# A nanobody against a phage head-tail connector protein

Target, a head-tail connector protein from an unclassified Caudoviricetes phage (possibly one domain of it): MNTLAPISLKDAKIHLKIDDDDDVEDAYIQGLILASEDFCEGRIFRTFDDVFTQYGHLPPVLKSYVLVVMTEMHQNRQLNSERQIHPNPFYERLIDKYIDYSKGC

Binder, a nanobody, as it stands at the start: EVQLVESGGGLVQAGDSLRLSCTASGRSIREYTVAWFRQAPGKEREFVSVIFFINDAIDYADSVRGRFSISADSAKNTVYLQMNSLKPEDTAVYYCAVSRTLSSSSSSDDDESTHWGQGTQVTVSS

Backbone model:
Amino acid sequence: MNTLAPISLKDAKIHLKIDDDDDVEDAYIQGLILASEDFCEGRIFRTFDDVFTQYGHLPPVLKSYVLVVMTEMHQNRQLNSERQIHPNPFYERLIDKYIDYSKGC
Amino acid sequence: EVQLVESGGGLVQAGDSLRLSCTASGRSIREYTVAWFRQAPGKEREFVSVIFFINDAIDYADSVRGRFSISADSAKNTVYLQMNSLKPEDTAVYYCAVSRTLSSSSSSDDDESTHWGQGTQVTVSS
Repeated sequence: MNTLAPISLKDAKIHLKIDDDDDVEDAYIQGLILASEDFCEGRIFRTFDDVFTQYGHLPPVLKSYVLVVMTEMHQNRQLNSERQIHPNPFYERLIDKYIDYSKGC
Repeated sequence: EVQLVESGGGLVQAGDSLRLSCTASGRSIREYTVAWFRQAPGKEREFVSVIFFINDAIDYADSVRGRFSISADSAKNTVYLQMNSLKPEDTAVYYCAVSRTLSSSSSSDDDESTHWGQGTQVTVSS
């Protein structure tokens, strides 16, 4: 079981409202998934493999967080502007219990 | 622009139940992550429960887990918080809040990505 990819390309395209057979952006979307997973792991200061080992699964809240980040990155590209994704206190409170404070600030 | 109206608060006895409602207008509530927060007098606002409509994930604060449940009725554009086995410690103003994005780099203080309702008072007497 691979815990490094909580979001499949198929699932990502569903959330972005892109048809399954429309593969024009597939490589770009795969890159967004990886970037979004990396962003989330950066916010909690631990890998998804580590979280999976502790809990026996990847918590749905972390999957949801990755989906939110991916969607935001996709929308920023469609607006043809480079907007930085910043931590939002609302979302930070939601993932707080998974943060490894011993490794971060 | 989304607007939120909480309702369903009131005065109840310990052990009673209440159901809070958060009704959105202007936009579909399913466009957002929806959370309930509460603030007791003299305390900081604290997280209670959340629903992510993007994948229907739900979470709760440990202090309410097993007693409270969050749900939604998309046809009514409403999110509910069912509060069972209420305790005096649950006394607070309950707020629903929504957020669509993590934030914006262009003007983070002015990019109101999080919207709050007015709050509804819940008072639990012993």

Residues are numbered sequentially along each chain, so the nanobody numbers are not those of a standard antibody scheme. Proteins of the target's family help join a phage's capsid to its tail.

The site is mostly helical. Its apolar surface includes the target's F39, V61, L67, V68, F90, Y91 and L94. Around this lie polar and charged groups: the acidic E72, the basic K63, R83, R93 and K97, and a strand and loop running from Q84 to N88.

The starting nanobody meets this surface with all three CDRs and some framework. In CDR1, T33 packs on F90 and Y91 and hydrogen-bonds to Y91. In CDR2, F52 sits among V61, S64, Y91 and L94, I54 packs on H15, L67 and V68, and N55 hydrogen-bonds to S64. In CDR3, S99 lies by F90 and Y91, while L102 reaches F39, V68 and I85.

Structures and outcomes here are all computed, and only experiments could show whether any of these designs binds.

## Trial 1: A57I and S107G

This pair of mutations comes out ahead of the starting design in the prediction and becomes the working design. A57, in CDR2, makes only light contact with the target's P60 and S64; I57 packs properly on P60. In CDR3, S107 has no steady partner, and G107 just grazes P87 and P89. Nearby, L102 and S103 gain hydrogen bonds to E72. The larger apolar side chain at 57 probably suits P60, but the pair was tested together, so the gain cannot yet be divided.

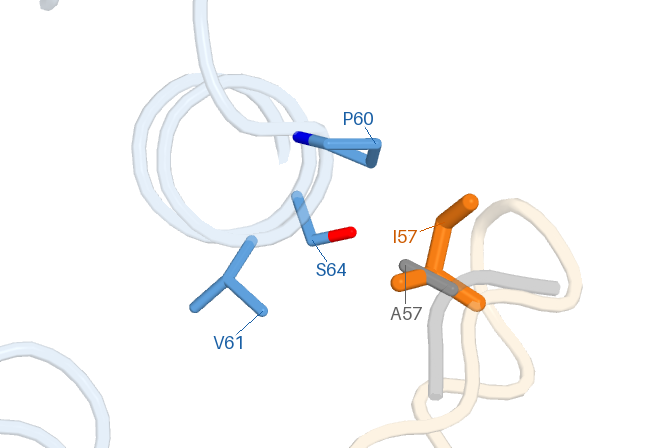
Close-up of A57I, with the old side chain in gray, the new one in orange and the target's P60, V61 and S64 in blue. Here and below, any dashes link polar atoms that lie close in one sampled model; a bond that most other predictions lack is treated as absent in the text.

## Trial 2: S104F

Predicted affinity falls sharply with this mutation, and the working design is unchanged. S104, in CDR3, packs on the target's N88. With F104 the model no longer settles on a pose that can be trusted, so there are no new contacts to compare. A likely reason is size: a bulky aromatic ring replaces a small polar side chain.

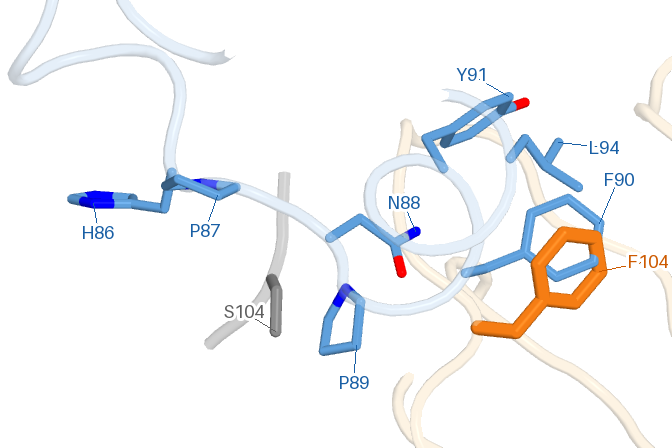
Close-up of S104F, the variant laid onto the earlier design's pose, with the target's H86, P87, N88, P89, F90, Y91 and L94.

## Trial 3: S103K and S108H

The prediction barely separates this double mutant from the working design, which is kept. S103, in CDR3, hydrogen-bonds to the target's E72, partly through its backbone; K103 gives that up for a light touch on Q75. S108 only brushes P89, and H108 finds no steady partner. Elsewhere, F52 gains packing on V68 while S113 loses its hydrogen bond to N88. The gains and losses may roughly cancel.

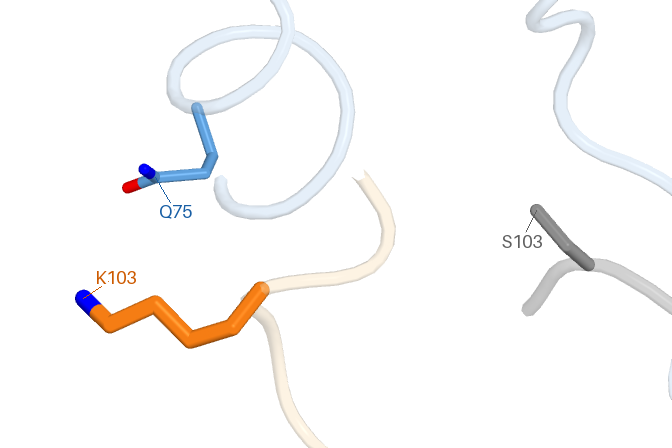
Close-up of S103K, the old binder laid onto the new pose, with the target's Q75.

## Trial 4: A97F

A97F is a far poorer predicted binder, so the working design stands. A97 lies at the start of CDR3 and packs on the target's F90. The model offers no reliable placement for F97. The small alanine probably fits against F90 where a much larger ring does not.

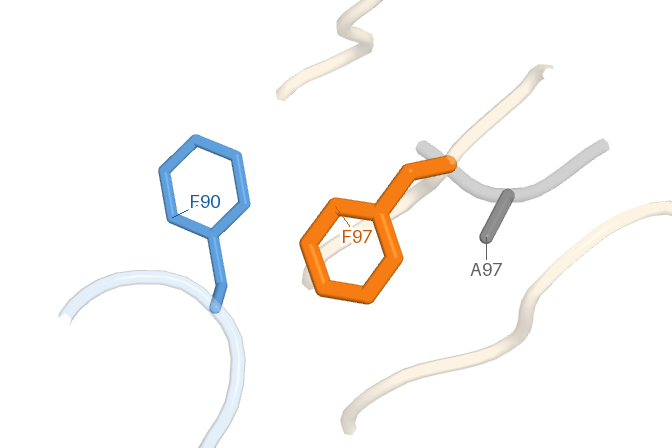
Close-up of A97F, with the target's F90.

## Trial 5: N55M and G107T

Together these mutations fall far behind in the prediction, and neither is carried forward. N55, in CDR2, hydrogen-bonds to the target's S64 and packs on S64 and L67, whereas G107 merely grazes P87 and P89. The variant's pose is too uncertain to read. Methionine cannot replace asparagine's side-chain hydrogen bonding, which may matter beside S64, but the trial does not separate the two mutations.

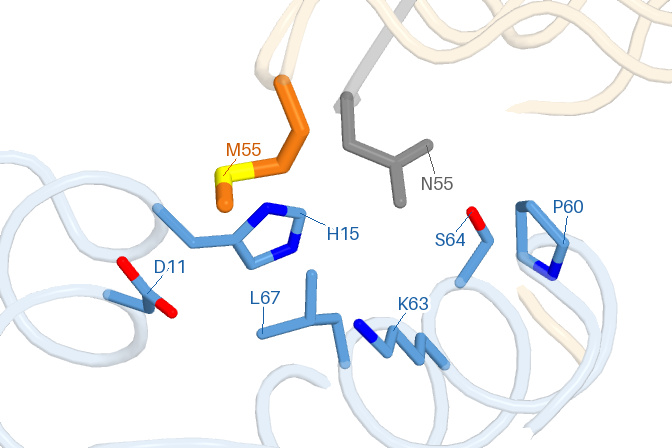
Close-up of N55M, with the target's D11, H15, P60, K63, S64 and L67.

## Trial 6: T33I and S108D

Predicted affinity drops a long way here too, leaving the working design in place. T33, in CDR1, packs on the target's F90 and Y91 and hydrogen-bonds to Y91; S108 has only a faint contact with P89. No dependable pose emerges for the double mutant. Isoleucine keeps the bulk at 33 but loses the hydroxyl, a plausible cost next to Y91. How much S108D contributes is unknown.

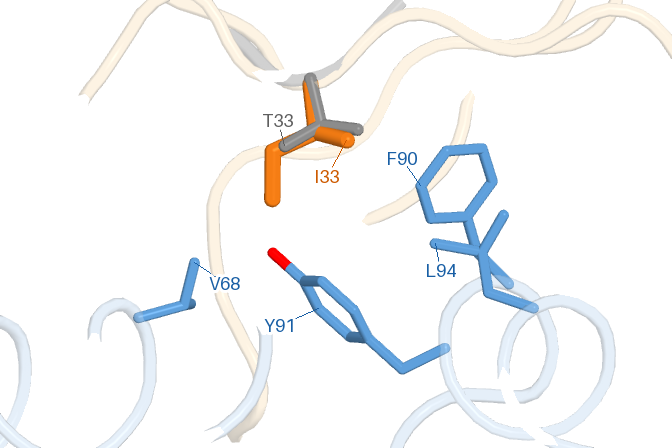
Close-up of T33I, with the target's V68, F90, Y91 and L94.

## Trial 7: F52Y

F52Y is a poorer predicted binder, and the working design keeps its phenylalanine. In CDR2, Y52 packs on the same four target residues as F52 did: V61, S64, Y91 and L94. The one recorded loss is elsewhere, where S113 gives up its hydrogen bond to N88. The added hydroxyl gains no listed hydrogen bond, and may be poorly suited to a largely apolar setting.

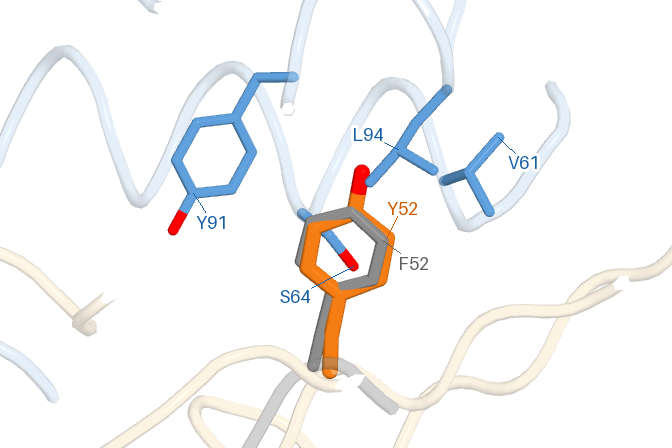
Close-up of F52Y, with the target's V61, S64, Y91 and L94.

## Trial 8: V98L

Here predicted affinity rises, and L98 enters the working design. The contacts don't explain why. V98, in CDR3, touches the target's F90 only lightly, and so does L98. The only other recorded change is a loss, as F52 no longer packs on Y91.

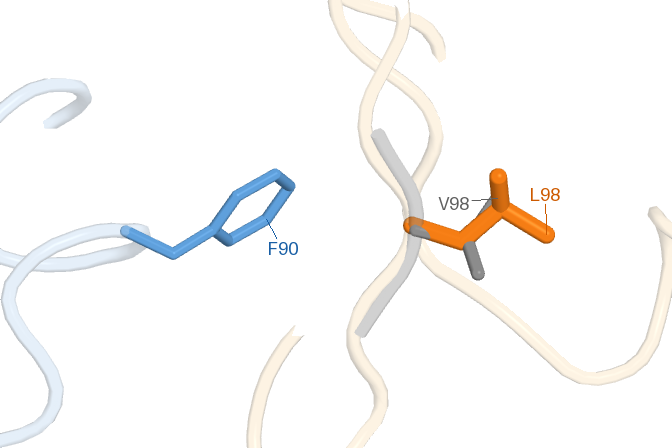
Close-up of V98L, with the target's F90.

## Trial 9: I57A

Returning position 57 to alanine makes a poorer predicted binder, so I57 stays in the working design. The CDR2 side chain goes from packing on the target's P60 to lightly touching P60 and S64. I54 gains packing on H15, which evidently does not compensate. This trial isolates position 57, and it supports the inference that isoleucine's extra apolar bulk is useful beside P60.

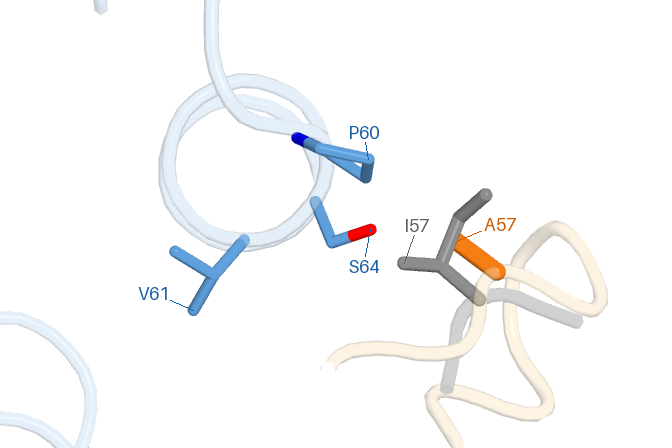
Close-up of I57A, with the target's P60, V61 and S64.

## Trial 10: S99M

S99M comes out ahead in the prediction and joins the working design. S99, in CDR3, packs on the target's F90 and Y91 and hydrogen-bonds to N88 and, through its backbone, to Y91. M99 keeps the packing but loses both hydrogen bonds. Around it, R100 gains packing on E72 and a backbone hydrogen bond to N88, and F52 packs on Y91 again, while T33, A35 and F37 lose their packing on F90. A longer apolar side chain probably suits the F90 and Y91 pair well enough to outweigh the lost polar contacts.

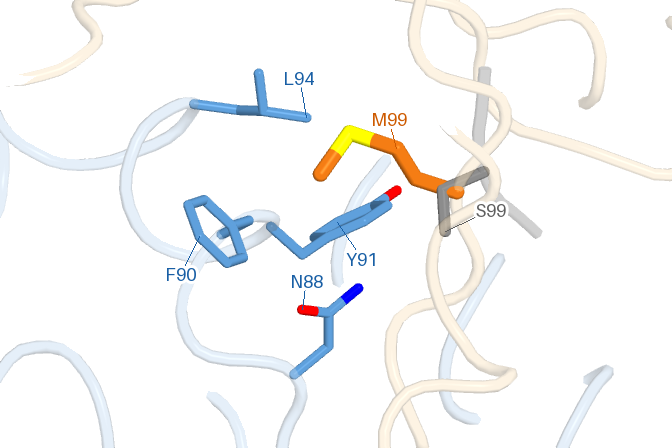
Close-up of S99M, with the target's N88, F90, Y91 and L94.

## Trial 11: A35S and L102N

This pair is predicted to bind far more weakly, and the working design does not change. A35, in CDR1, has a slight contact with the target's L94. L102, in CDR3, is much more engaged: it packs on F39, M73 and I85, and its backbone hydrogen-bonds to E72. The variant has no pose worth interpreting. Polar asparagine is probably a poor substitute for leucine among those apolar neighbors, though A35S is also present.

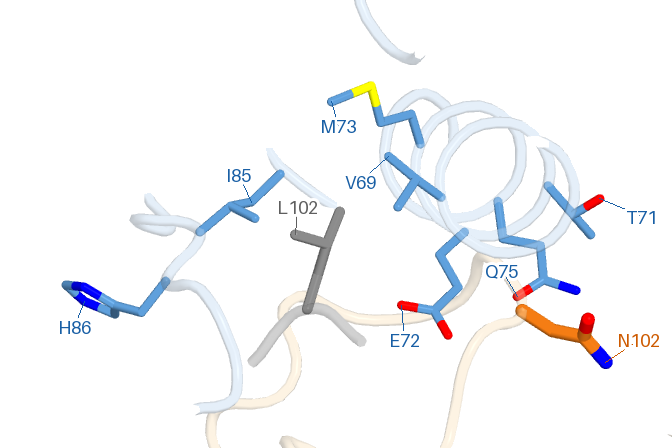
Close-up of L102N, the variant laid onto the earlier design's pose, with the target's V69, T71, E72, M73, Q75, I85 and H86.

## Trial 12: I54F

I54F falls far behind the working design, which retains isoleucine. In CDR2, F54 still packs on the target's H15, L67 and V68, and adds S64, but the backbone hydrogen bond to H15 disappears. Neighbors shift as well: N55 loses its packing on S64 and L67, and F52 loses L94 while gaining V68. The larger ring probably disturbs the loop around it more than its own contacts repay.

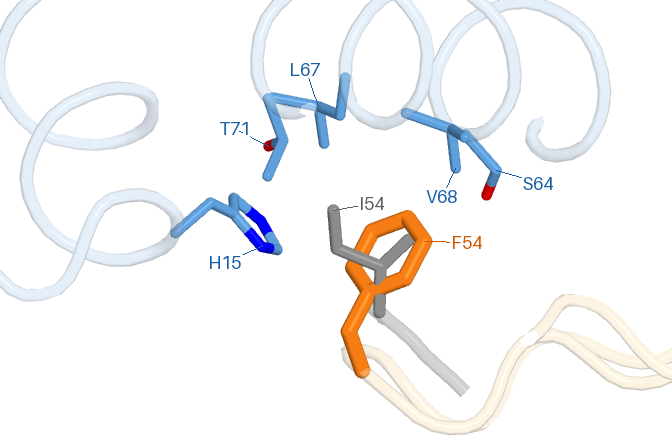
Close-up of I54F, with the target's H15, S64, L67, V68 and T71.

## Trial 13: D59G and S113R

The double mutant is a poorer predicted binder, and the working design carries on without it. D59, in CDR2, packs on the target's V61, which G59 only grazes. In CDR3, R113 keeps S113's contact with N88 and adds side-chain hydrogen bonds to the backbone of H86 and P87. The binder's E44 also forms a salt bridge with the target's R93, and I57 gains packing on V61. Against this, S105 loses its backbone pairing with Q84. The added contacts evidently don't make up for what is lost, but the trial cannot say which mutation is responsible.

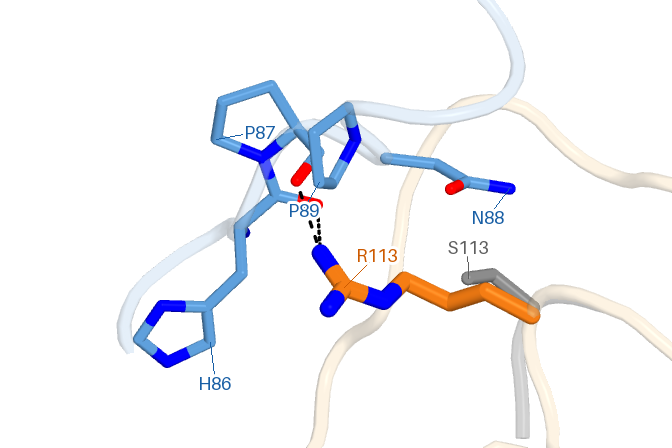
Close-up of S113R, with the target's H86, P87, N88 and P89.

## Trial 14: V50L and S104N

Predicted affinity falls heavily for this pair, so both positions stay as they were. V50, in CDR2, packs on the target's L94; S104, in CDR3, now has light contact with R83 and Q84. The model gives no confident arrangement for the variant. Both new side chains are larger, which may be the difficulty, but neither can be singled out.

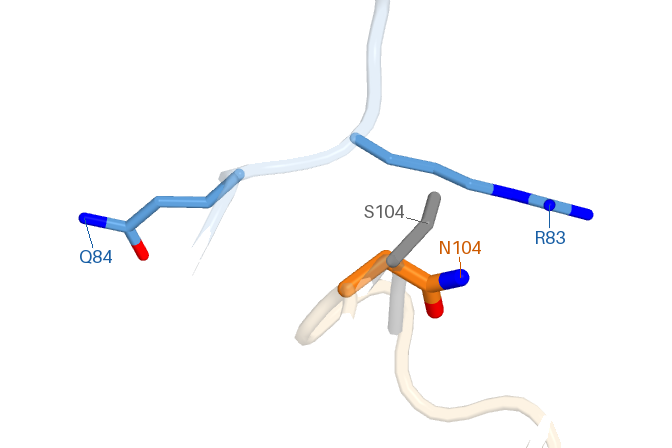
Close-up of S104N, with the target's R83 and Q84.

## Trial 15: S104G

Removing the side chain at 104 leaves the prediction about level, and the working design keeps its serine. S104 touches the target's R83 and Q84 only lightly, and G104 has a similarly weak contact with N76. There was probably little side-chain contact here to lose.

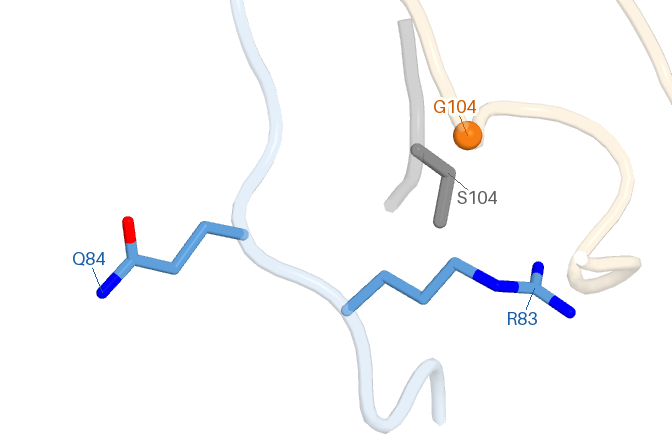
Close-up of S104G, with the target's R83 and Q84.

## Trial 16: M99W and S105Q

These two mutations together make a far poorer predicted binder, and M99 and S105 remain. M99 packs on the target's F90 and Y91, while S105 pairs backbone to backbone with Q84. The variant's contacts cannot be read with any confidence. Tryptophan may be too bulky for the space methionine fills, but S105Q could also be at fault.

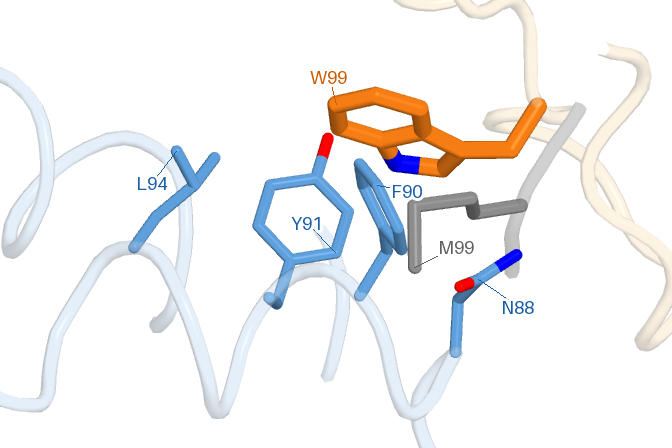
Close-up of M99W, with the target's N88, F90, Y91 and L94.

## Trial 17: A35S

On its own, A35S makes almost no difference to the prediction, and the working design keeps alanine. S35 has the same light contact with the target's L94 as A35, while L102 gains packing on E72 and S104 on R83. One small side chain replaces another, which fits the flat result. It also suggests that L102N accounts for most of the loss in trial 11, unless the two mutations act jointly.

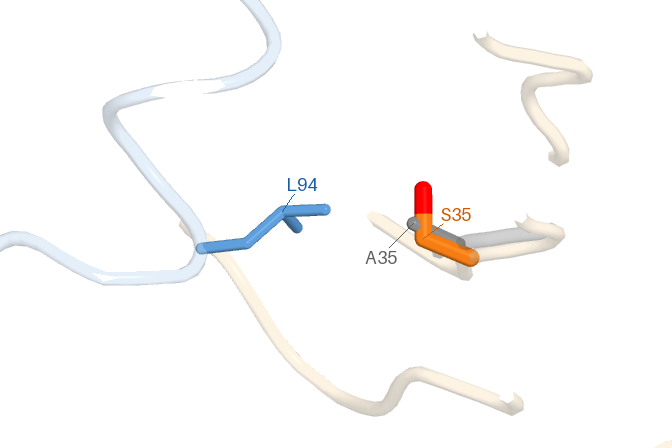
Close-up of A35S, with the target's L94.

## The best design

The working design after trial 10 remains the best. It carries A57I, V98L, S99M and S107G, and is predicted to bind far better than the starting nanobody, through an interface modelled with moderate confidence.

Final design: EVQLVESGGGLVQAGDSLRLSCTASGRSIREYTVAWFRQAPGKEREFVSVIFFINDIIDYADSVRGRFSISADSAKNTVYLQMNSLKPEDTAVYYCALMRTLSSSSGSDDDESTHWGQGTQVTVSS

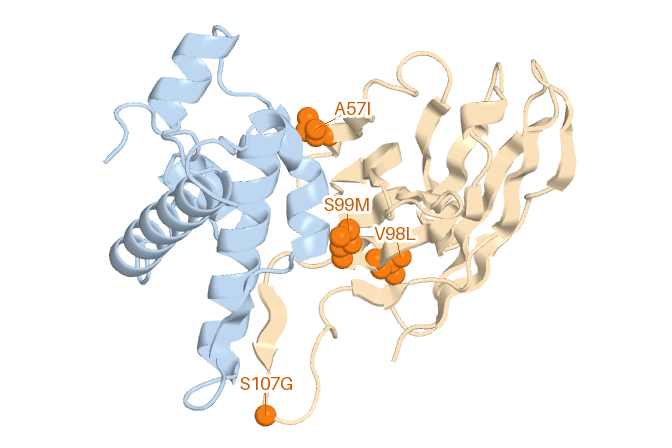
The whole final complex, with the target in pale blue, the binder in pale orange and the side chains that differ from the start as orange spheres.

## What this target wants from a binder

The predictions favor apolar side chains of the right size over the target's helical surface. At 52, phenylalanine is preferred to tyrosine among V61, S64, Y91 and L94. At 54, isoleucine suits H15, L67 and V68 better than phenylalanine does. At 57, isoleucine beats alanine beside P60, in the clearest single-position comparison of the run. At 99, methionine is favored over serine against F90 and Y91; tryptophan did badly, but only alongside S105Q. Leucine at 98 also helps, for reasons the contacts don't show.

L102 appears to need its apolar character near F39, M73 and I85. Position 97 should stay small against F90. Position 104 tolerates serine or glycine but not phenylalanine, and asparagine is doubtful because it was tried only with V50L.

Polar contacts frame this apolar core. T33 beside Y91 and N55 beside S64 look worth keeping, though each was changed only together with another residue. The CDR3 backbone also hydrogen-bonds to E72, Q84, H86 and N88, so mutations that might shift that loop deserve caution. Above all, the predictions warn against adding bulk where the fit is already close, and against assuming that extra contacts mean stronger binding.